# A nanobody against a Nostoc AB hydrolase-1 domain-containing protein

The surface this nanobody covers is a helical stretch of the target together with a nearby strand and loops, largely hydrophobic but with acidic side chains among the nonpolar ones. The target is an AB hydrolase-1 domain-containing protein from an unclassified Nostoc, and the sequence shown may be a single domain of it.

Target sequence: MQRKTFKTSDGAQLSYISAGRGKPIVLLHGWSQSAEQFKYQIPVFAEHYHAIAIDLRGHGESEKVSFGYRISRLSKDIQELIGALQLEKPHLLGHSMGCAIIWSYLDLFGLDEIDRLVLVDHPSGQPENGMQIALIH

Starting nanobody: EVQLVESGGGLVQAGGSLRLFCAASGFTVSDNVMAWLRQAPGKRREWVALILMSGRTFYADSVKDRFTISRDNAKNTVSLQMNSLKPEDTAIYFCARFSSEYSPLWGQGTQVTVSS

Folding the sequences together gives this model.
Amino acid sequence: MQRKTFKTSDGAQLSYISAGRGKPIVLLHGWSQSAEQFKYQIPVFAEHYHAIAIDLRGHGESEKVSFGYRISRLSKDIQELIGALQLEKPHLLGHSMGCAIIWSYLDLFGLDEIDRLVLVDHPSGQPENGMQIALIH
Amino acid sequence: EVQLVESGGGLVQAGGSLRLFCAASGFTVSDNVMAWLRQAPGKRREWVALILMSGRTFYADSVKDRFTISRDNAKNTVSLQMNSLKPEDTAIYFCARFSSEYSPLWGQGTQVTVSS
């Protein structure tokens, strides 16, 4: 696992965890959480994917900026992460507010640059009952 | 108390049309992301259509231009109009609610069978 950073277009320095190779999957944590929410899932995903777990602005190791906490900006941060890392057709996985960010992303930017969506209720070890994978494209 | 109930499935000839309905109780459909998914025998459940809270819609490539998702806020229902049906559209169709605040909610499904 490696921790890296990138800078957003509005000047925030954001941190993320990167592990594995192959098809990228971006992991979006819930409010008041961080990329560490996925610490048990990241090694499992990294066996077959390039797993990328972002610390959303104001969370974890990302800069604690005083601005940009609208869902639309958080969705833009995800688009900018995808661009900065040159990810091709990543999957998106979201938990709780991470799902809200995904829905906002779709509303703003559409689906053309995203492969599949994984929507998770419980970030422990494995997806729980009640979670469904929406396979797009 | 929260439920989704699908209806409108059945047997239809290839090239025909069918309209599925999803009745929601215990919540307001327009306050949620609503979806149709389907599962054919021996296959994984796949998404078919989404409608966002904004009303923006998305479709799987396999059904694009043939299927239309819509909602009726007065009746608190979501529907799926299916035109130009093909045998590969044969599946159990599920209505779903997705929300960041609640567990995903599923109906029991309705069978659609398209005969050649």

Numbering runs sequentially along each chain and follows no antibody scheme. Every structure, and every gain, loss or tie in binding, is a computed estimate rather than a measurement.

At the start, the binder's Val33 in CDR1, Leu50 in CDR2 and Phe98 in CDR3 gather around target Trp103. Other CDR2 residues cover target Leu106, Asp107, Gly110 and Leu111, while CDR3 also reaches target Ala100, Leu119 and Asp121. Framework Trp47 rests on target Leu135 and Ile136. Each step mutates the working design, meaning the best design so far, and all mutations are in the binder.

## CDR3 beside target Met97

Step 1 compares Glu101→Phe in CDR3 with the starting design, and the predicted advantage in binding goes to the variant. The glutamate has no stable partner, whereas the phenylalanine grazes target Met97. A nonpolar ring probably suits a methionine neighbour better than a carboxylate does, although so light a contact may not be the whole explanation. Phe101 joins the working design.

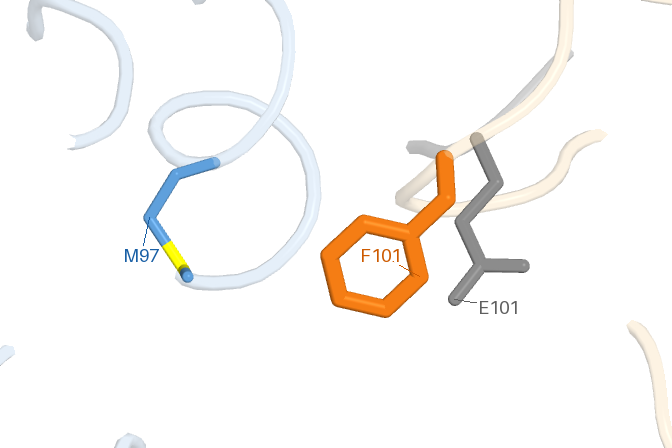
Glu101→Phe beside target Met97, with the old side chain in gray, the new one in orange and the target in blue. Only one of the repeated predictions is pictured each time, with dashes for its possible hydrogen bonds; the text counts only contacts that most of the models share.

## The helix bearing target Trp103, Leu106 and Asp107

Step 2 makes Arg56→Tyr in CDR2, which is predicted to bind far worse than the working design. Arg56 hydrogen-bonds to the backbone of target Leu106 and Asp107, and with tyrosine the binder cannot be placed reliably. Arginine is well suited to the carbonyls left exposed near the end of a helix, and a rigid ring with a single hydroxyl probably cannot reach them in the same way.

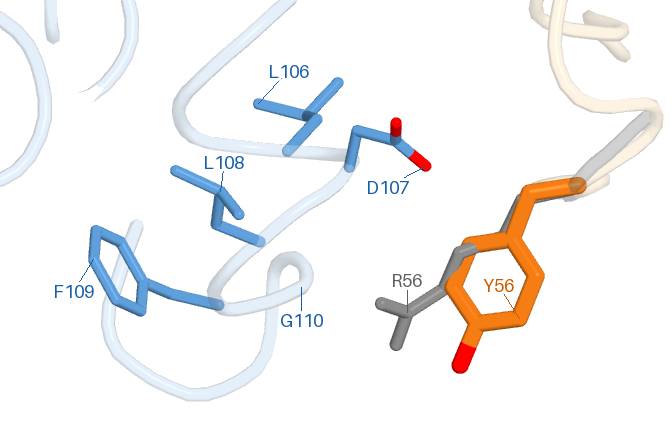
Arg56→Tyr laid onto the earlier design's pose, with target Leu106 through Gly110.

In step 3, Arg56→Leu in CDR2 together with Phe98→Val in CDR3 is strongly unfavorable for modelled binding. No dependable pose emerges. Leucine cannot make the arginine's hydrogen bonds, and valine is much smaller than the ring that lies against target Trp103, Leu119 and Ile133. Step 2 suggests that losing the arginine could be enough, but the two effects are not separated.

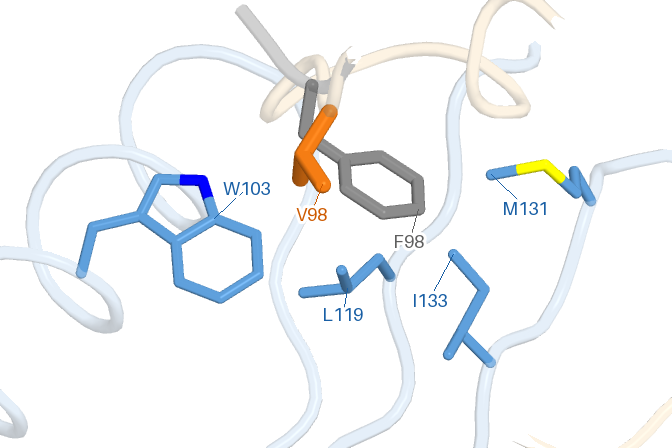
Phe98→Val laid onto the earlier design's pose, with target Trp103, Leu119, Met131 and Ile133.

With Val33→Leu in CDR1, step 4, the modelled complex seems much more loosely bound. Val33 sits against target Trp103, and the leucine variant has no trustworthy placement. Both side chains are hydrophobic, so the likely difficulty is shape: leucine reaches farther and branches at a different carbon.

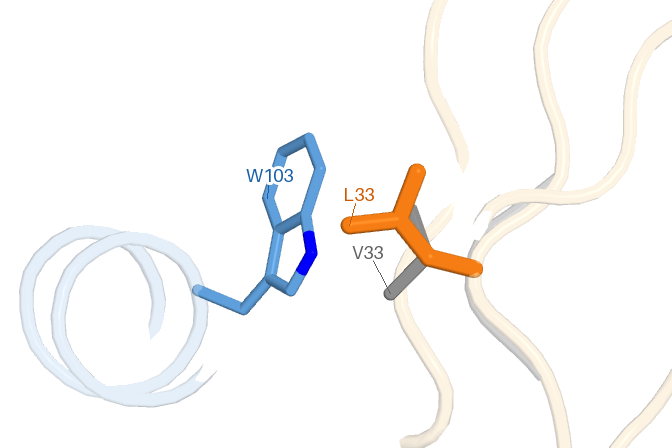
Val33→Leu superimposed on the earlier design's pose, next to target Trp103.

When step 5 introduces Val33→Asp in CDR1 and Leu52→Phe in CDR2, predicted binding is greatly weakened. In the working design, Val33 meets target Trp103 and Leu52 lies on target Leu106 and Asp107. The variant's position is uncertain. Burying a charge against the indole could be costly, as could fitting a larger ring against the helix.

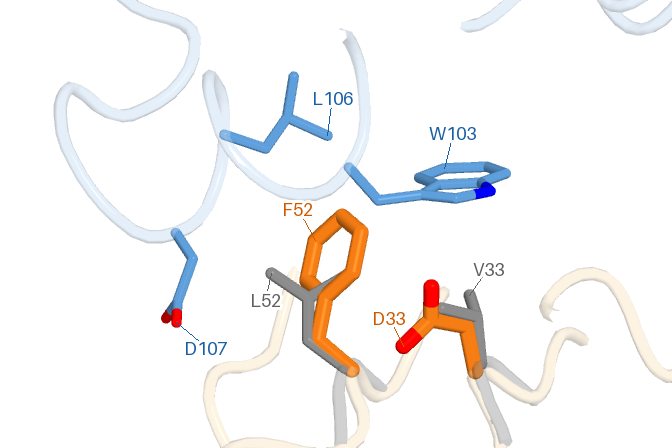
Val33→Asp and Leu52→Phe laid onto the earlier design's pose, with target Trp103, Leu106 and Asp107.

Step 6, Phe58→Met in CDR2, is classed as sharply reducing predicted affinity. The phenylalanine covers target Leu106, Gly110 and Leu111, where the helix gives way to a loop, and the methionine variant finds no convincing pose. A flat ring can lie close over a glycine, and a flexible chain may be a poor substitute for that surface.

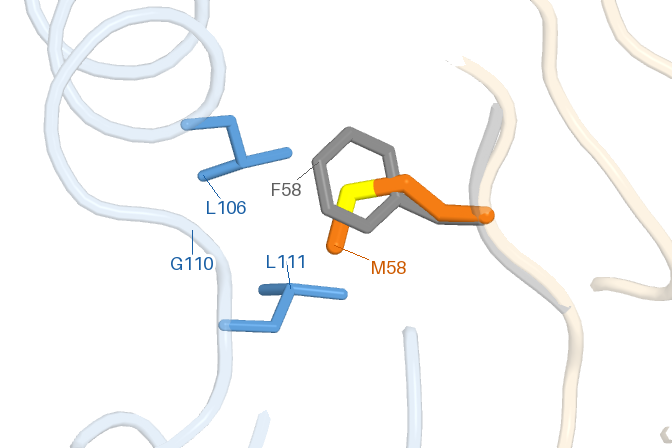
Phe58→Met superimposed on the earlier design's pose, with target Leu106, Gly110 and Leu111.

Step 7 sets Leu52→Phe alone against the working design, and the working design holds a large predicted advantage. The leucine's fit on target Leu106 and Asp107 gives way to an unreliable pose, perhaps because the ring is too bulky. This mutation is thus damaging without Val33→Asp, so step 5 says little about the aspartate itself.

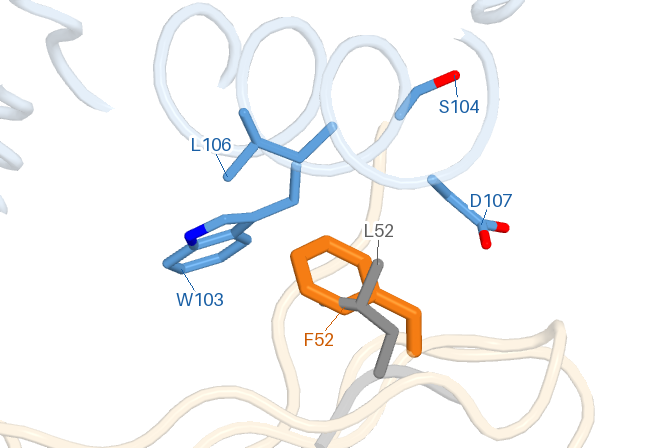
Leu52→Phe with target Trp103, Ser104, Leu106 and Asp107.

Step 8 makes Leu50→Phe in CDR2, which is expected to bind far worse than the working design. The leucine touches target Trp103, and the phenylalanine keeps that contact while adding target Leu106 and Ile136. These contacts do not explain the loss. Crowding is possible, and touching more residues need not mean fitting them better.

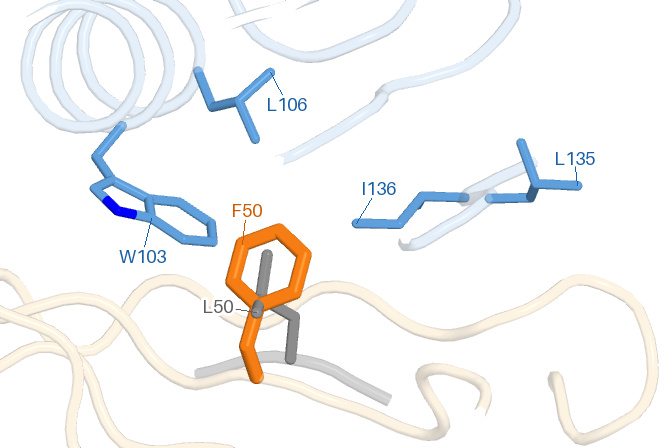
Leu50→Phe among target Trp103, Leu106, Leu135 and Ile136.

## The strand and loops beside the helix

In step 9, Ser103→Asn in CDR3 is about neutral for predicted binding. The serine only brushes target Asp121, while the longer asparagine rests against it. The closer contact brings no evident hydrogen bond, which may be why it makes little difference. The working design keeps Ser103.

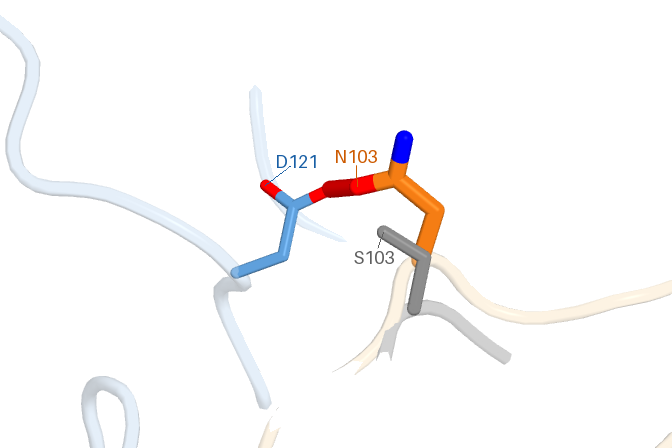
Ser103→Asn beside target Asp121.

With Phe58→Val in CDR2, step 10, the computed complex seems far more loosely bound. The ring's contacts with target Leu106, Gly110 and Leu111 become glancing ones with target Leu106, Leu117 and Leu135, and the binder shifts. Its Trp47 leaves target Leu135 for target Leu119 and Gln132, hydrogen-bonding to the Leu119 backbone. Binder Phe98 loses target Ile133, and binder Ser100 loses target Ala100. Together with step 6, this suggests that a ring at position 58 helps seat the whole nanobody.

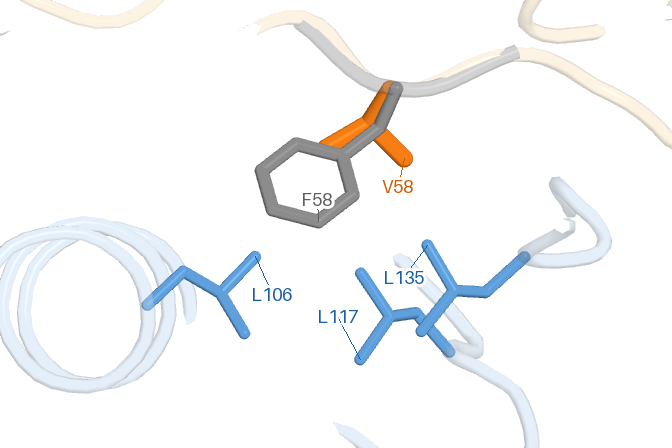
Phe58→Val with the old binder laid onto the new pose, showing target Leu106, Leu117 and Leu135.

When step 11 introduces Phe98→Leu and Pro104→Lys into CDR3, predicted binding improves. Leu98 retains the phenylalanine's contacts with target Trp103 and Ile133 but gives up target Leu119. Position 104 trades proline's contact with target Met131 for a backbone hydrogen bond to target Asp121. Replacing proline frees a backbone NH, and a positive charge may also suit the nearby aspartate, but neither mutation is tested alone. Both pass into the working design.

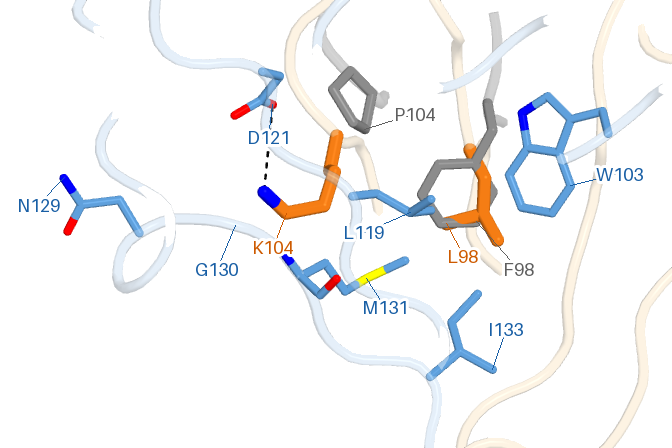
Phe98→Leu and Pro104→Lys with target residues including Trp103, Leu119, Asp121, Met131 and Ile133.

## The helix face from target Cys99 to Asp107

Step 12, Val33→Met in CDR1, falls in the strongly affinity-reducing class by prediction. In place of valine's contact with target Trp103, there is no well-defined binding pose. As with leucine, a longer hydrophobic chain appears not to fit the space beside the indole.

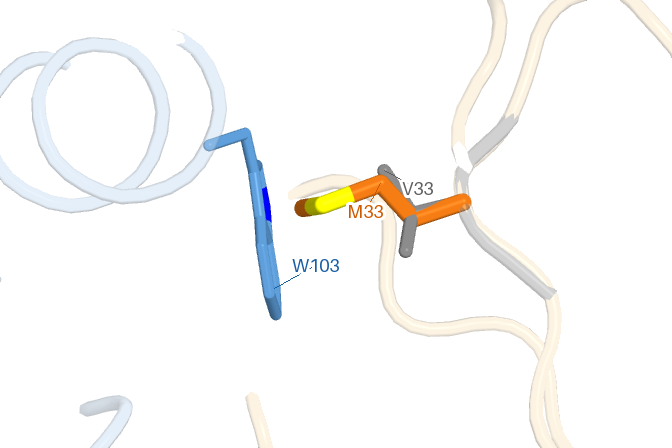
Val33→Met laid onto the earlier design's pose, next to target Trp103.

Step 13 weighs Val33→Ile against the working design, and the predicted advantage lies heavily with the working design. Isoleucine still contacts target Trp103, but binder Arg56 loses its hydrogen bond to the backbone of target Leu106. Isoleucine keeps valine's branching and adds just one carbon, so this site may be tight enough for a little extra bulk to disturb CDR2.

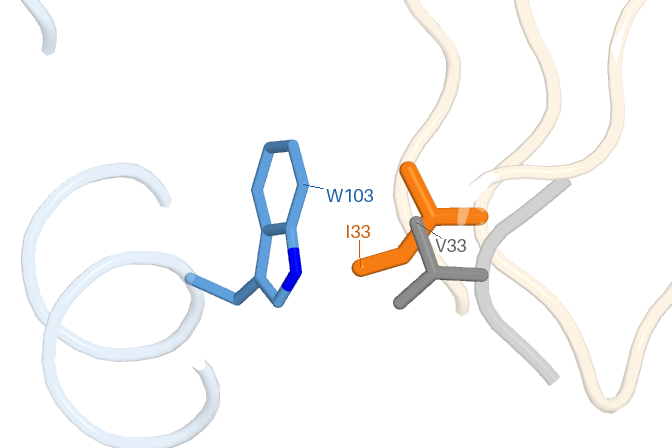
Val33→Ile beside target Trp103.

Step 14 pairs Leu52→Asp in CDR2 with Ser100→Ala in CDR3, and the variant is computed to bind far worse than the working design. Beforehand, Leu52 lies on target Leu106 and Asp107, and Ser100 on target Cys99 and Ala100. Afterwards no credible pose is found. Putting a carboxylate next to target Asp107 while removing hydrophobic contact is a plausible cause, though the alanine's share is unknown.

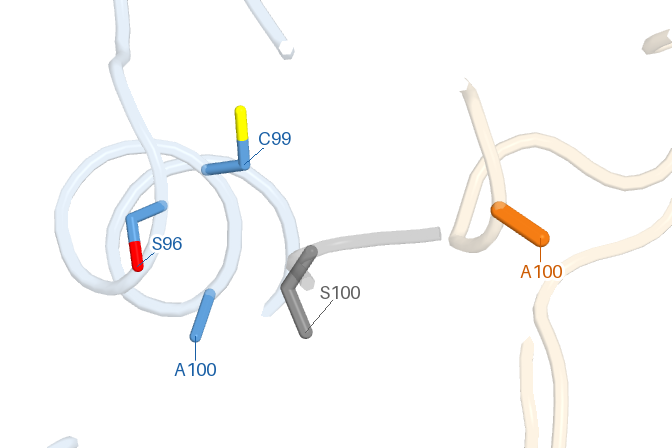
Ser100→Ala superimposed on the earlier design's pose, with target Ser96, Cys99 and Ala100.

In step 15, Ser54→Arg in CDR2 is highly unfavorable for predicted binding. The serine's side chain hydrogen-bonds to target Asp107, while the arginine leans on that residue and bonds through its own backbone, with no salt bridge. Binder Leu52 gains target Trp103, but binder Phe58 loses target Gly110. The short hydroxyl seems to match the distance to the aspartate better than a long side chain does, even one of opposite charge.

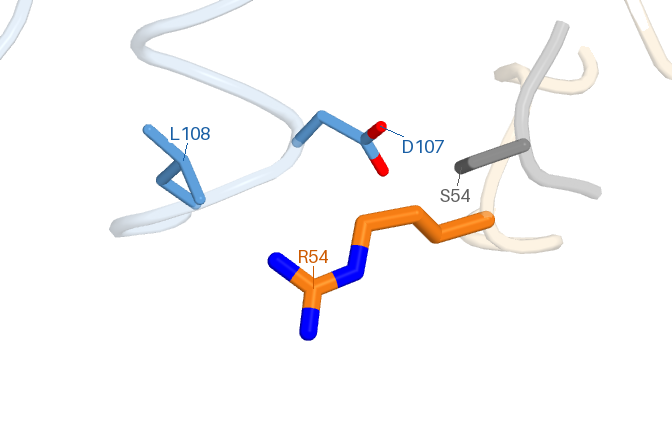
Ser54→Arg with target Asp107 and Leu108.

## CDR2 and CDR3 around target Trp103

With Phe58→His in CDR2 and Leu98→Pro in CDR3, step 16, the modelled complex seems about as tightly bound as before. His58 keeps target Leu111 but loses target Leu106 and Gly110, and Pro98 keeps target Trp103 but loses target Ile133. Backbone hydrogen bonds appear from binder Ser54 to target Asp107 and from binder Ser99 to target Trp103, and binder Phe101 reaches target Ile71. The gains may offset the losses, and histidine does preserve a flat ring at position 58. Neither mutation is carried forward.

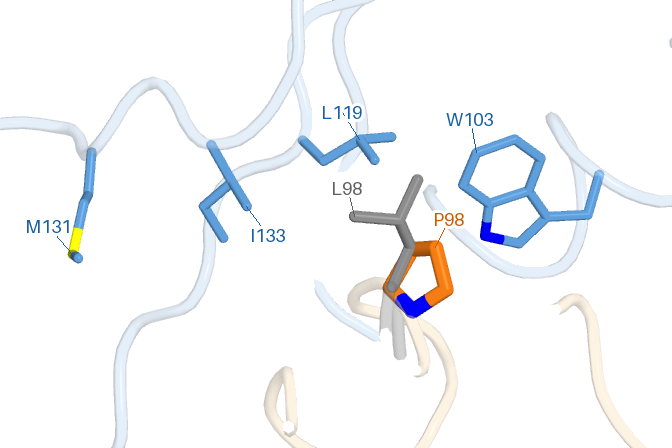
Leu98→Pro laid onto the earlier design's pose, with target Trp103, Leu119, Met131 and Ile133.

When step 17 introduces Ser99→Pro into CDR3, computed binding to the target improves. The serine has no lasting contact, whereas the proline nestles against target Leu119, Asp121 and Ile133 and makes a backbone hydrogen bond to target Trp103. Binder Leu52 also gains target Trp103, and binder Phe101 gains target Ala100. Proline supplies nonpolar surface and restricts the backbone, which may hold its carbonyl toward the indole NH. Pro99 enters the working design.

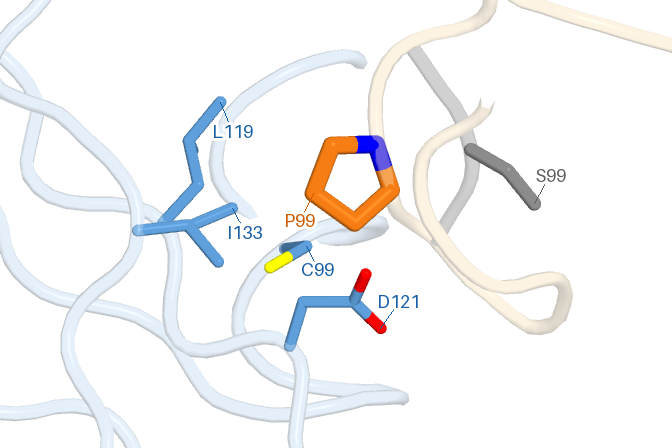
Ser99→Pro with target Cys99, Leu119, Asp121 and Ile133.

Step 18, Leu52→Gly in CDR2, is classed as greatly lowering expected affinity. The leucine now spans target Trp103, Leu106 and Asp107, and without it the binder has no secure placement. Glycine probably leaves a gap against the helix and makes the loop more flexible.

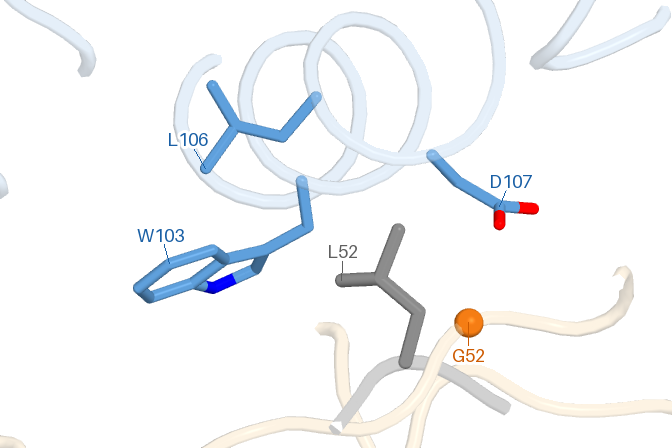
Leu52→Gly superimposed on the earlier design's pose, with target Trp103, Leu106 and Asp107.

## The whole interface

The best design overall comes from step 17 and carries Phe98→Leu, Ser99→Pro, Glu101→Phe and Pro104→Lys, all in CDR3. It is predicted to bind far better than the starting nanobody, and its interface is modelled with confidence.

Final nanobody: EVQLVESGGGLVQAGGSLRLFCAASGFTVSDNVMAWLRQAPGKRREWVALILMSGRTFYADSVKDRFTISRDNAKNTVSLQMNSLKPEDTAIYFCARLPSFYSKLWGQGTQVTVSS

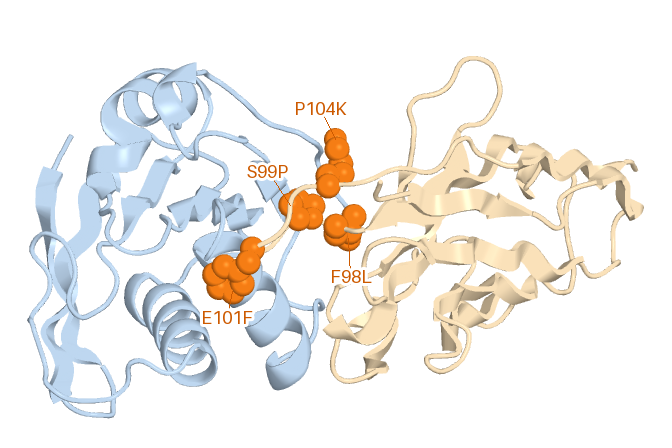
The whole final complex, with the target in pale blue, the binder in pale orange and the side chains that differ from the start as orange spheres.

The predictions favor a binder that surrounds target Trp103 with closely sized aliphatic side chains: valine at position 33 and leucine at 52. Leucine is also preferred to phenylalanine at 50, although it is not among the final contacts. Toward the end of the target helix, they favor serine at 54 to bond with target Asp107, arginine at 56 to bond with the target backbone, and a flat ring at 58 over target Leu111.

CDR3 has more room for change. There the predictions favor proline at 99 against target Leu119 and Ile133, phenylalanine over glutamate at 101 near target Met97 and Ala100, and the pairing of Leu98 on target Trp103 with Lys104 on target Asp121.

They disfavor extra bulk at binder positions 33, 50, 52 and 54, removing the side chain at 52, replacing Arg56, and exchanging the ring at 58 for methionine or valine. Aspartate at 33 or 52 also looks unpromising, though each appears only alongside another mutation.